Target: late competence development protein ComFB, from Bacillota.

Target sequence: MIRNYIELTVEETVDDVIQKYKEKNPNTCTCARCRLDTMAIALNNLPTRYVVTNEGEIYTKVAMDLVGGRAQIVAAILNAIKIVQSNPRH

Starting nanobody binder, numbered sequentially along the chain: QVQLVESGGGMVQPGGSLRLSCAASGFTFSDADMSWVRRAPGKGPEWVSSIVSIFNFELYADSVKGRFTISRDNAKNTLYLQMNSLKPEDTALYYCAKDRNSDWTNSADWGQGTQVTVSS

Predicted starting complex, target first:
Amino acid sequence: MIRNYIELTVEETVDDVIQKYKEKNPNTCTCARCRLDTMAIALNNLPTRYVVTNEGEIYTKVAMDLVGGRAQIVAAILNAIKIVQSNPRH
Amino acid sequence: QVQLVESGGGMVQPGGSLRLSCAASGFTFSDADMSWVRRAPGKGPEWVSSIVSIFNFELYADSVKGRFTISRDNAKNTLYLQMNSLKPEDTALYYCAKDRNSDWTNSADWGQGTQVTVSS
Repeated sequence: MIRNYIELTVEETVDDVIQKYKEKNPNTCTCARCRLDTMAIALNNLPTRYVVTNEGEIYTKVAMDLVGGRAQIVAAILNAIKIVQSNPRH
Repeated sequence: QVQLVESGGGMVQPGGSLRLSCAASGFTFSDADMSWVRRAPGKGPEWVSSIVSIFNFELYADSVKGRFTISRDNAKNTLYLQMNSLKPEDTALYYCAKDRNSDWTNSADWGQGTQVTVSS
């Protein structure tokens, strides 16, 4: 199976980043819609990085270059949070 | 030219502590996003922690949350990883990284790594 490593990483990380953002911005909305909007905006501003998986395990060895991009994924999530929190759909 | 030199590794017993240091040069340290990545024997690289310059956000892998603390000293151009309550599964070669820029056109820069061994 082929999965987008960037999408998997955003899914694993978004809640931590939202909670960290809320610690500095107490009025942050954490509802499911804001969470999904945050993920969508972040993913649309990140490249794709496909990996091979089997039964949920990644068989393709994760390159150092792929892992070293983690801070940029977090930065994209942070920017997405700012956009969503400035224009809430609720 | 980016240079990253890790130090502070060693052998410790389970439950022990170590502080890793990463001396950085060749770039504006305070503006950089920095990470710690580890490679256990026979495994691929695993992200451990990052400090993201916007808001100085510190993020951690679930496996190290509550035990490890990332920090930096901009006056000394040094990145740190304080590792507490160490477990045998934390045994690995630990690398300091300057993460790629936001346009994803270049790769991260890495040091040589410092070995951490946790065993009784």

All structures and outcomes here are computed predictions, and none has been checked by experiment.

## Round 1: p.Val52Thr

Binder Val52, in CDR2, rests against Ala71 and Val74 on a target helix. Changing it to threonine is predicted to impair binding. No reliable pose emerges, but since the two side chains are similar in size, the likely cost is a hydroxyl on a nonpolar patch.

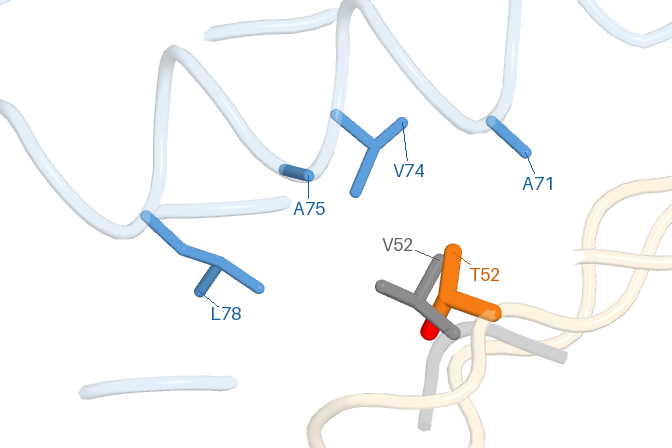
p.Val52Thr, with the old side chain gray, the new one orange, and target residues including Ala71 and Val74 blue. These views use one predicted model apiece and draw its polar contacts as dashes; the text follows the consensus of the predictions, so the two can differ.

## Round 2: p.Leu59Tyr

CDR2 Leu59 touches target Val17, Lys20 and Val74. Tyrosine leaves predicted binding about the same, and the parent stays. The ring keeps both valines and exchanges Lys20 for target Thr13 and Asp16, apparently an even trade.

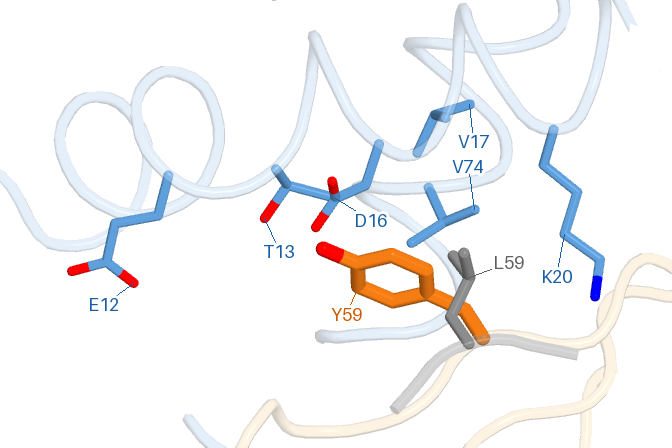
p.Leu59Tyr beside target Thr13, Asp16, Val17, Lys20 and Val74.

## Round 3: p.Ile54Pro and p.Trp104Ser

CDR2 Ile54 grazes target Leu78, while CDR3 Trp104 covers target Leu46, Pro47, Gly69, Gln72 and Ile73. The mutations are expected to hurt, and the complex cannot be modelled with confidence. Proline may distort CDR2, or the large indole may be missed; this round cannot separate the two.

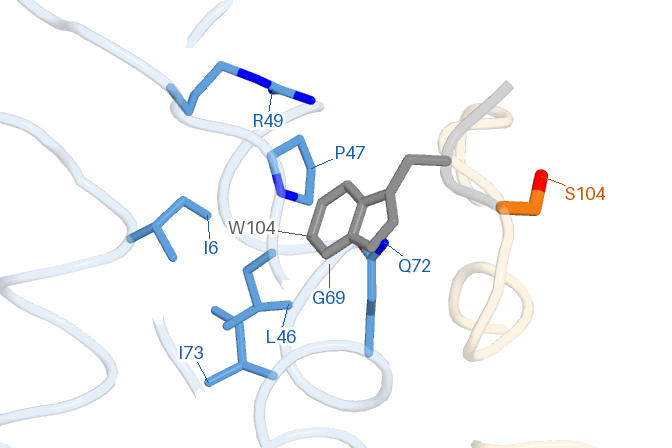
p.Trp104Ser with target Leu46, Pro47, Gly69, Gln72 and Ile73.

## Round 4: p.Asp33Asn and p.Asp99Asn

CDR1 Asp33 touches target Ala71 and hydrogen-bonds to Gln72. CDR3 Asp99 meets target Gly68 and Ala71, bonding to the latter's backbone. Neutralizing both makes little predicted difference and is not kept. Those hydrogen bonds disappear and Asn99 shifts to target Gly69 and Gln72, suggesting neither charge is essential.

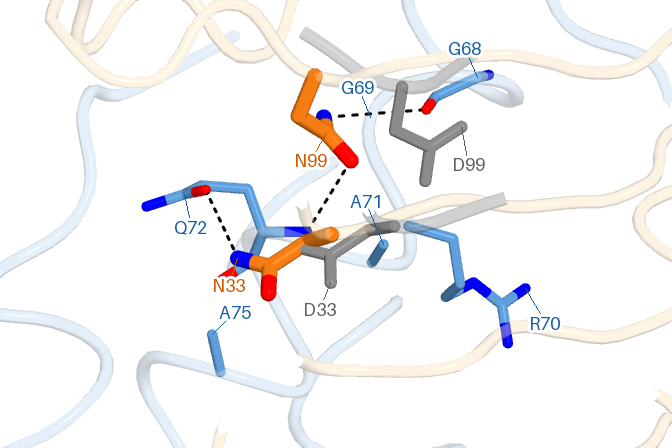
p.Asp33Asn and p.Asp99Asn near target Gly68, Gly69, Ala71 and Gln72.

## Round 5: p.Ser50Trp and p.Phe57Tyr

In CDR2, Ser50 brushes target Arg70, and Phe57 lies against target Lys20, Lys24 and Leu78. The variant is predicted to bind far worse, with no dependable pose. Tryptophan may crowd the helix, or the tyrosine hydroxyl may fit poorly.

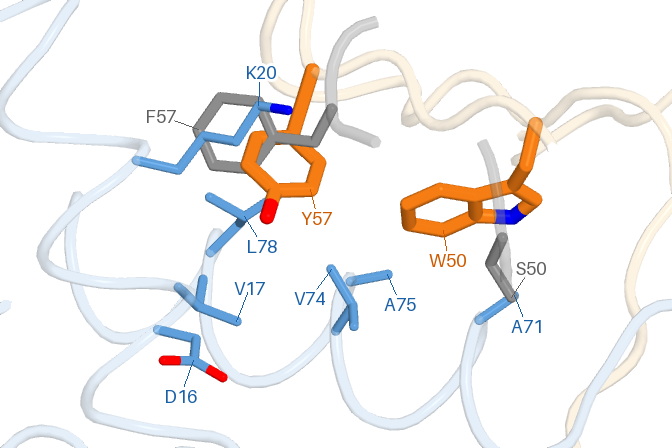
p.Ser50Trp and p.Phe57Tyr with target Lys20, Ala71, Val74 and Leu78.

## Round 6: p.Ser35Met and p.Arg100Tyr

CDR1 Ser35 has no stable contact. CDR3 Arg100 hydrogen-bonds with target Asp65 and Gln72, touches Gly69 and sits near the like-charged Arg49. Predicted binding holds level, so the parent remains. Met35 reaches target Val67 and Gly68, and Tyr100 keeps the bonds without the repulsion, but lost CDR2 backbone bonds may offset this.

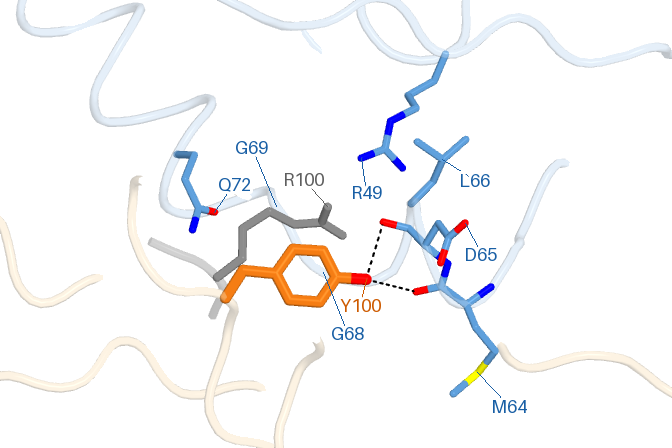
p.Arg100Tyr among target Arg49, Asp65, Gly68 and Gln72.

## Round 7: p.Asn101Trp

CDR3 Asn101 only skims target Gln72. Tryptophan is expected neither to help nor to hurt, and is set aside. It spreads across target Ile6, Pro47, Leu66, Gly69 and Gln72, while binder Arg100 loses its bond to target Asp65, perhaps cancelling the gain.

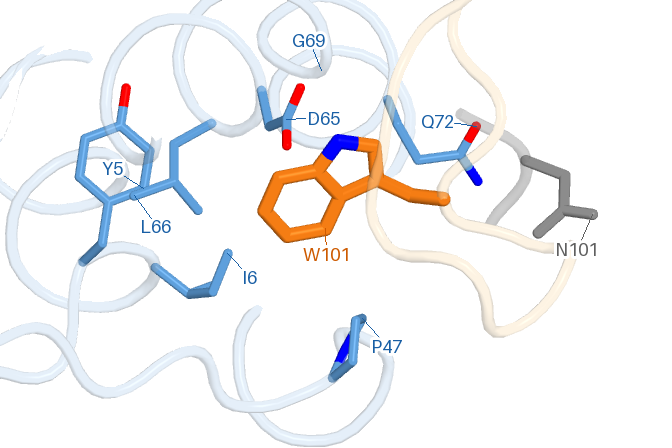
p.Asn101Trp near target Ile6, Pro47 and Gln72, with the old binder overlaid on the new pose.

## Round 8: p.Glu58Asp and p.Trp104Ser

CDR2 Glu58 bonds through its backbone to target Lys20, and binder Trp104 covers the patch around target Pro47. Predicted binding is essentially unchanged, and the parent stays. Asp58 forms a salt bridge with Lys20, while Ser104 makes no lasting contact. Either the indole is dispensable or the bridge compensates.

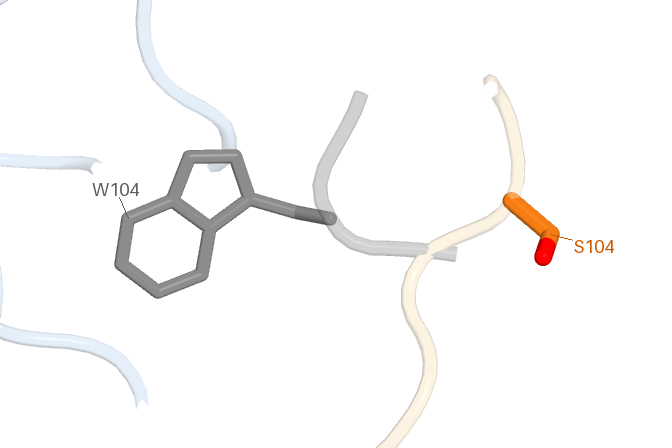
p.Trp104Ser, with the old binder overlaid on the new pose and no target residue close enough to draw.

## Round 9: p.Val52Thr and p.Arg100Lys

Binder Val52 meets target Ala71 and Val74, and binder Arg100 engages target Asp65, Gly69 and Gln72. This variant is predicted to bind worse and yields no trustworthy pose. Thr52 could account for that, as in round 1; lysine evidently does not rescue it.

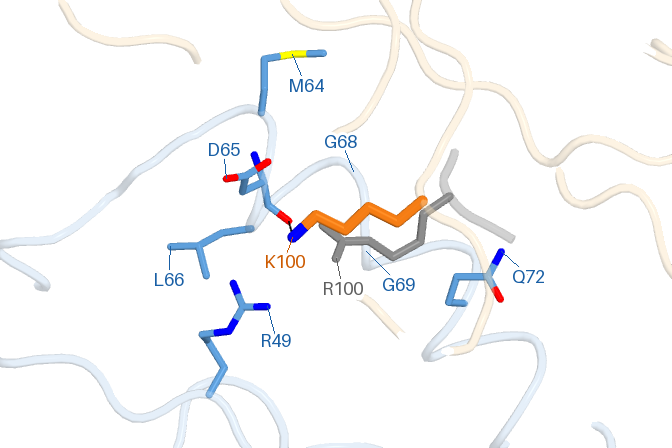
p.Arg100Lys with target Arg49, Asp65, Gly69 and Gln72.

## Round 10: p.Asp33Asn

Binder Asp33, which touches target Ala71 and bonds to Gln72, now changes alone. The predicted effect is neutral, and the mutation is dropped. Asn33 keeps Ala71 but loses the hydrogen bond, which therefore seems to matter little.

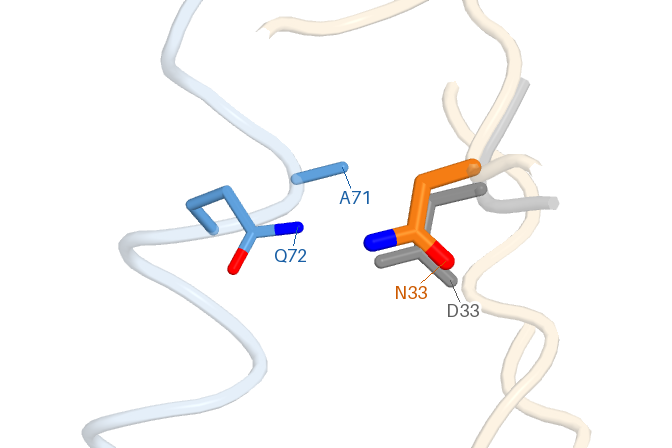
p.Asp33Asn beside target Ala71 and Gln72.

## Round 11: p.Met34Phe and p.Asn106Val

Neither CDR1 Met34 nor CDR3 Asn106 contacts the target consistently. Together the mutations are predicted to improve binding, and this variant becomes the parent. Val106 settles against target Ile6, Pro47 and Gly69, while Phe34 just reaches target Ala71. Valine's nonpolar contacts are a plausible cause, although neither mutation is tested alone.

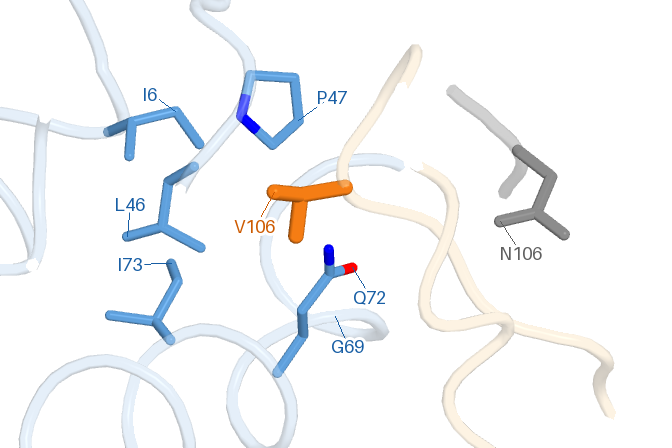
p.Asn106Val near target Ile6, Pro47 and Gly69, with the old binder overlaid on the new pose.

## Round 12: p.Ser35Met

In this parent, Ser35 lightly touches target Gly68, Arg70 and Ala71. Methionine is expected to hurt. It again reaches target Val67 and Gly68, but binder Ser50 loses target Ala71, and binder Val52 loses target Ala75 and Leu78. Bulk tolerated in round 6's different background may here push CDR2 away from the helix.

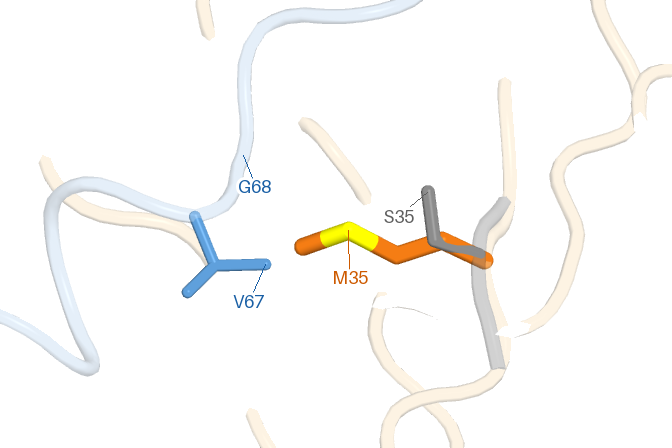
p.Ser35Met by target Val67 and Gly68, with the old binder overlaid on the new pose.

## Round 13: p.Glu58Asp and p.Asp99Ala

Binder Glu58 now only grazes target Lys20, and binder Asp99 leans on target Gln72. The variant is predicted to bind far better and becomes the parent. Asp58 holds Lys20 by a salt bridge and a backbone hydrogen bond, while Ala99 sits lightly by target Gly68, Gly69, Ala71 and Gln72. Better charge pairing and removal of a possibly buried carboxylate may both contribute.

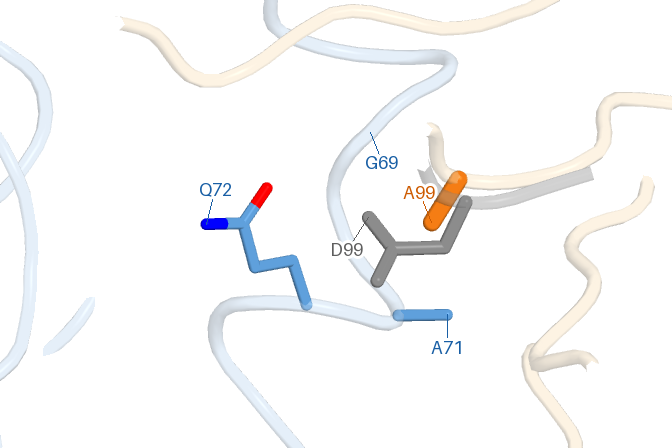
p.Asp99Ala facing target Gly69, Ala71 and Gln72.

## Round 14: p.Asn101Phe

Binder Asn101 rests on target Gln72. Phenylalanine brings no clear predicted change and is not retained. It adds a backbone bond to Gln72 and contact with target Ala75, but as in round 7, an aromatic ring here seems to offer no net benefit.

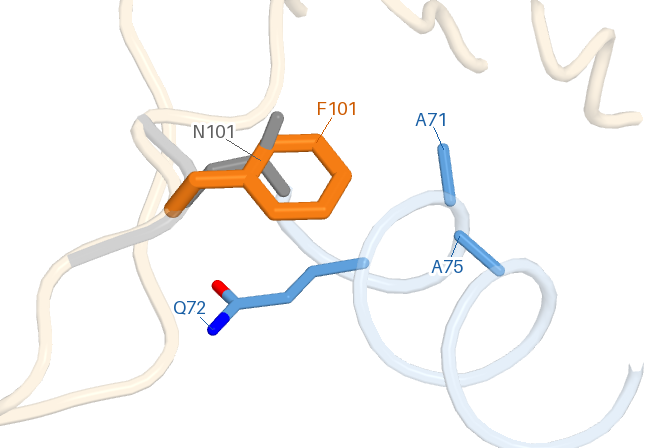
p.Asn101Phe alongside target Ala71, Gln72 and Ala75.

## Round 15: p.Trp104Arg

Binder Trp104 by now makes only glancing contact with target Pro47. Arginine is expected to help and is carried into the parent. Its contact with Pro47 is just as marginal, so the contacts do not explain the gain.

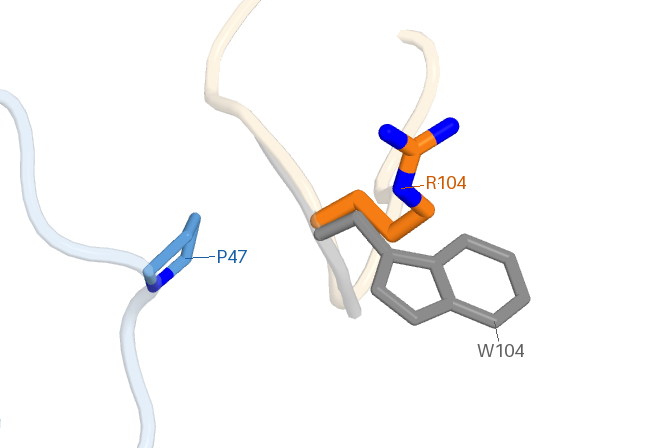
p.Trp104Arg near target Pro47.

## Round 16: p.Ser50Ile and p.Val52Asp

Binder Ser50 touches target Ala71, and binder Val52 fits against target Ala71, Val74 and Ala75. The pair is predicted to impair binding severely. Ile50 reaches target Arg70, Ala71 and Val74, but Asp52 abandons valine's contacts and merely brushes target Leu78. A charge probably suits this nonpolar patch poorly, though isoleucine may share the blame.

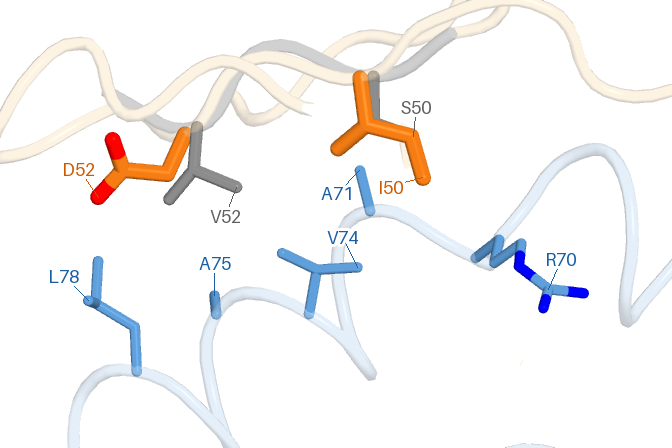
p.Ser50Ile and p.Val52Asp with target Arg70, Ala71, Val74, Ala75 and Leu78.

## Round 17: p.Phe57Leu and p.Asp58Asn

Binder Phe57 spans target Val17, Lys20, Tyr21, Val74 and Leu78, and binder Asp58 pairs with Lys20. The variant is predicted to bind worse. Leu57 retains only Lys20 and Leu78, and Asn58 loses the salt bridge and backbone bond. Either loss could be responsible.

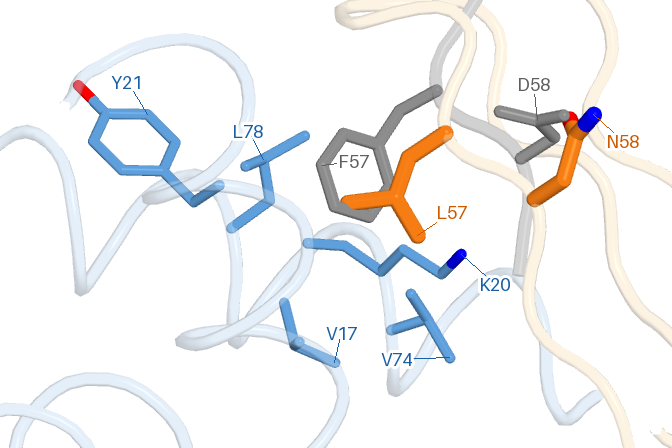
p.Phe57Leu and p.Asp58Asn against target Val17, Lys20, Tyr21, Val74 and Leu78.

## Round 18: p.Asn101Tyr and p.Val106Ile

Binder Asn101 touches target Gln72 and bonds to it through the backbone; binder Val106 meets target Ile6, Pro47, Gly69 and Ile73. These mutations are expected to hurt. Tyr101 loses the bond and Ile106 trades Ile73 for Gln72, suggesting that added bulk shifts CDR3.

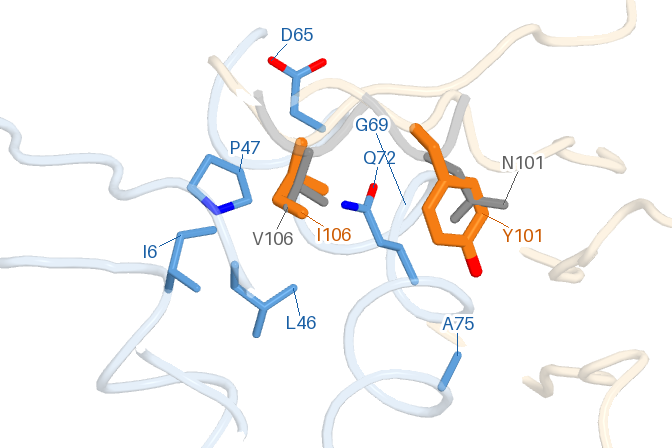
p.Asn101Tyr and p.Val106Ile near target Ile6, Pro47, Gly69 and Gln72.

## Round 19: p.Met34-site mutation p.Phe34Leu and p.Phe57His

Binder Phe34 skims target Ala71, while binder Phe57 bridges the target helices bearing Val17 and Val74. The variant is predicted to bind far worse. Leu34 makes the same light contact, but His57 loses both valines, and binder Asp58 loses its backbone bond to target Lys20. The smaller, polar ring is a likely cause, although an effect of Leu34 cannot be excluded.

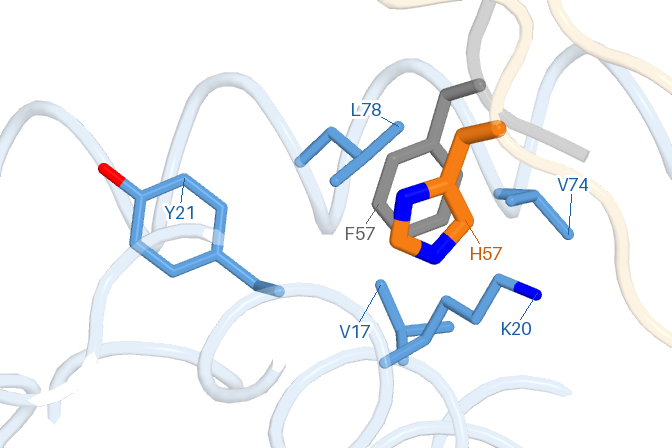
p.Phe57His with target Val17, Lys20, Tyr21, Val74 and Leu78.

## Final design

The best design is the parent from round 15, carrying p.Met34Phe, p.Glu58Asp, p.Asp99Ala, p.Trp104Arg and p.Asn106Val. It is predicted to bind far better than the start, with a confidently modelled interface.

Final sequence: QVQLVESGGGMVQPGGSLRLSCAASGFTFSDADFSWVRRAPGKGPEWVSSIVSIFNFDLYADSVKGRFTISRDNAKNTLYLQMNSLKPEDTALYYCAKARNSDRTVSADWGQGTQVTVSS

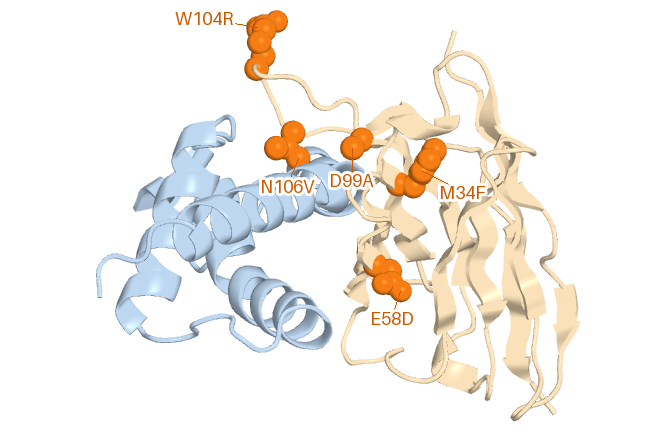
The final complex, with the target pale blue, the binder pale orange, and side chains that differ from the start as orange spheres.

## What the predictions favor

The predictions favor nonpolar coverage of ComFB's helical surface from Ala63 to Lys82. Binder framework residues Val37, Pro45, Trp47 and Trp110, never varied here, cover the region around target Met64 and Val67. In CDR2, the preference is for a small hydrophobic valine at 52, a phenylalanine at 57 bridging the helices, and an aspartate at 58 pairing with target Lys20.

In CDR3, the favored design has a small, uncharged Ala99 and a compact Val106 against target Ile6 and Pro47, though each arrives with another mutation. Arginine is preferred to tryptophan at 104 for unclear reasons, and aromatic rings at 101 bring no predicted gain.

The predictions argue against polar residues at binder position 52, and against methionine at 35 once Phe34 and Val106 are present. On the evidence of paired mutations, bulk at 50 and replacement of Phe57 are also best avoided.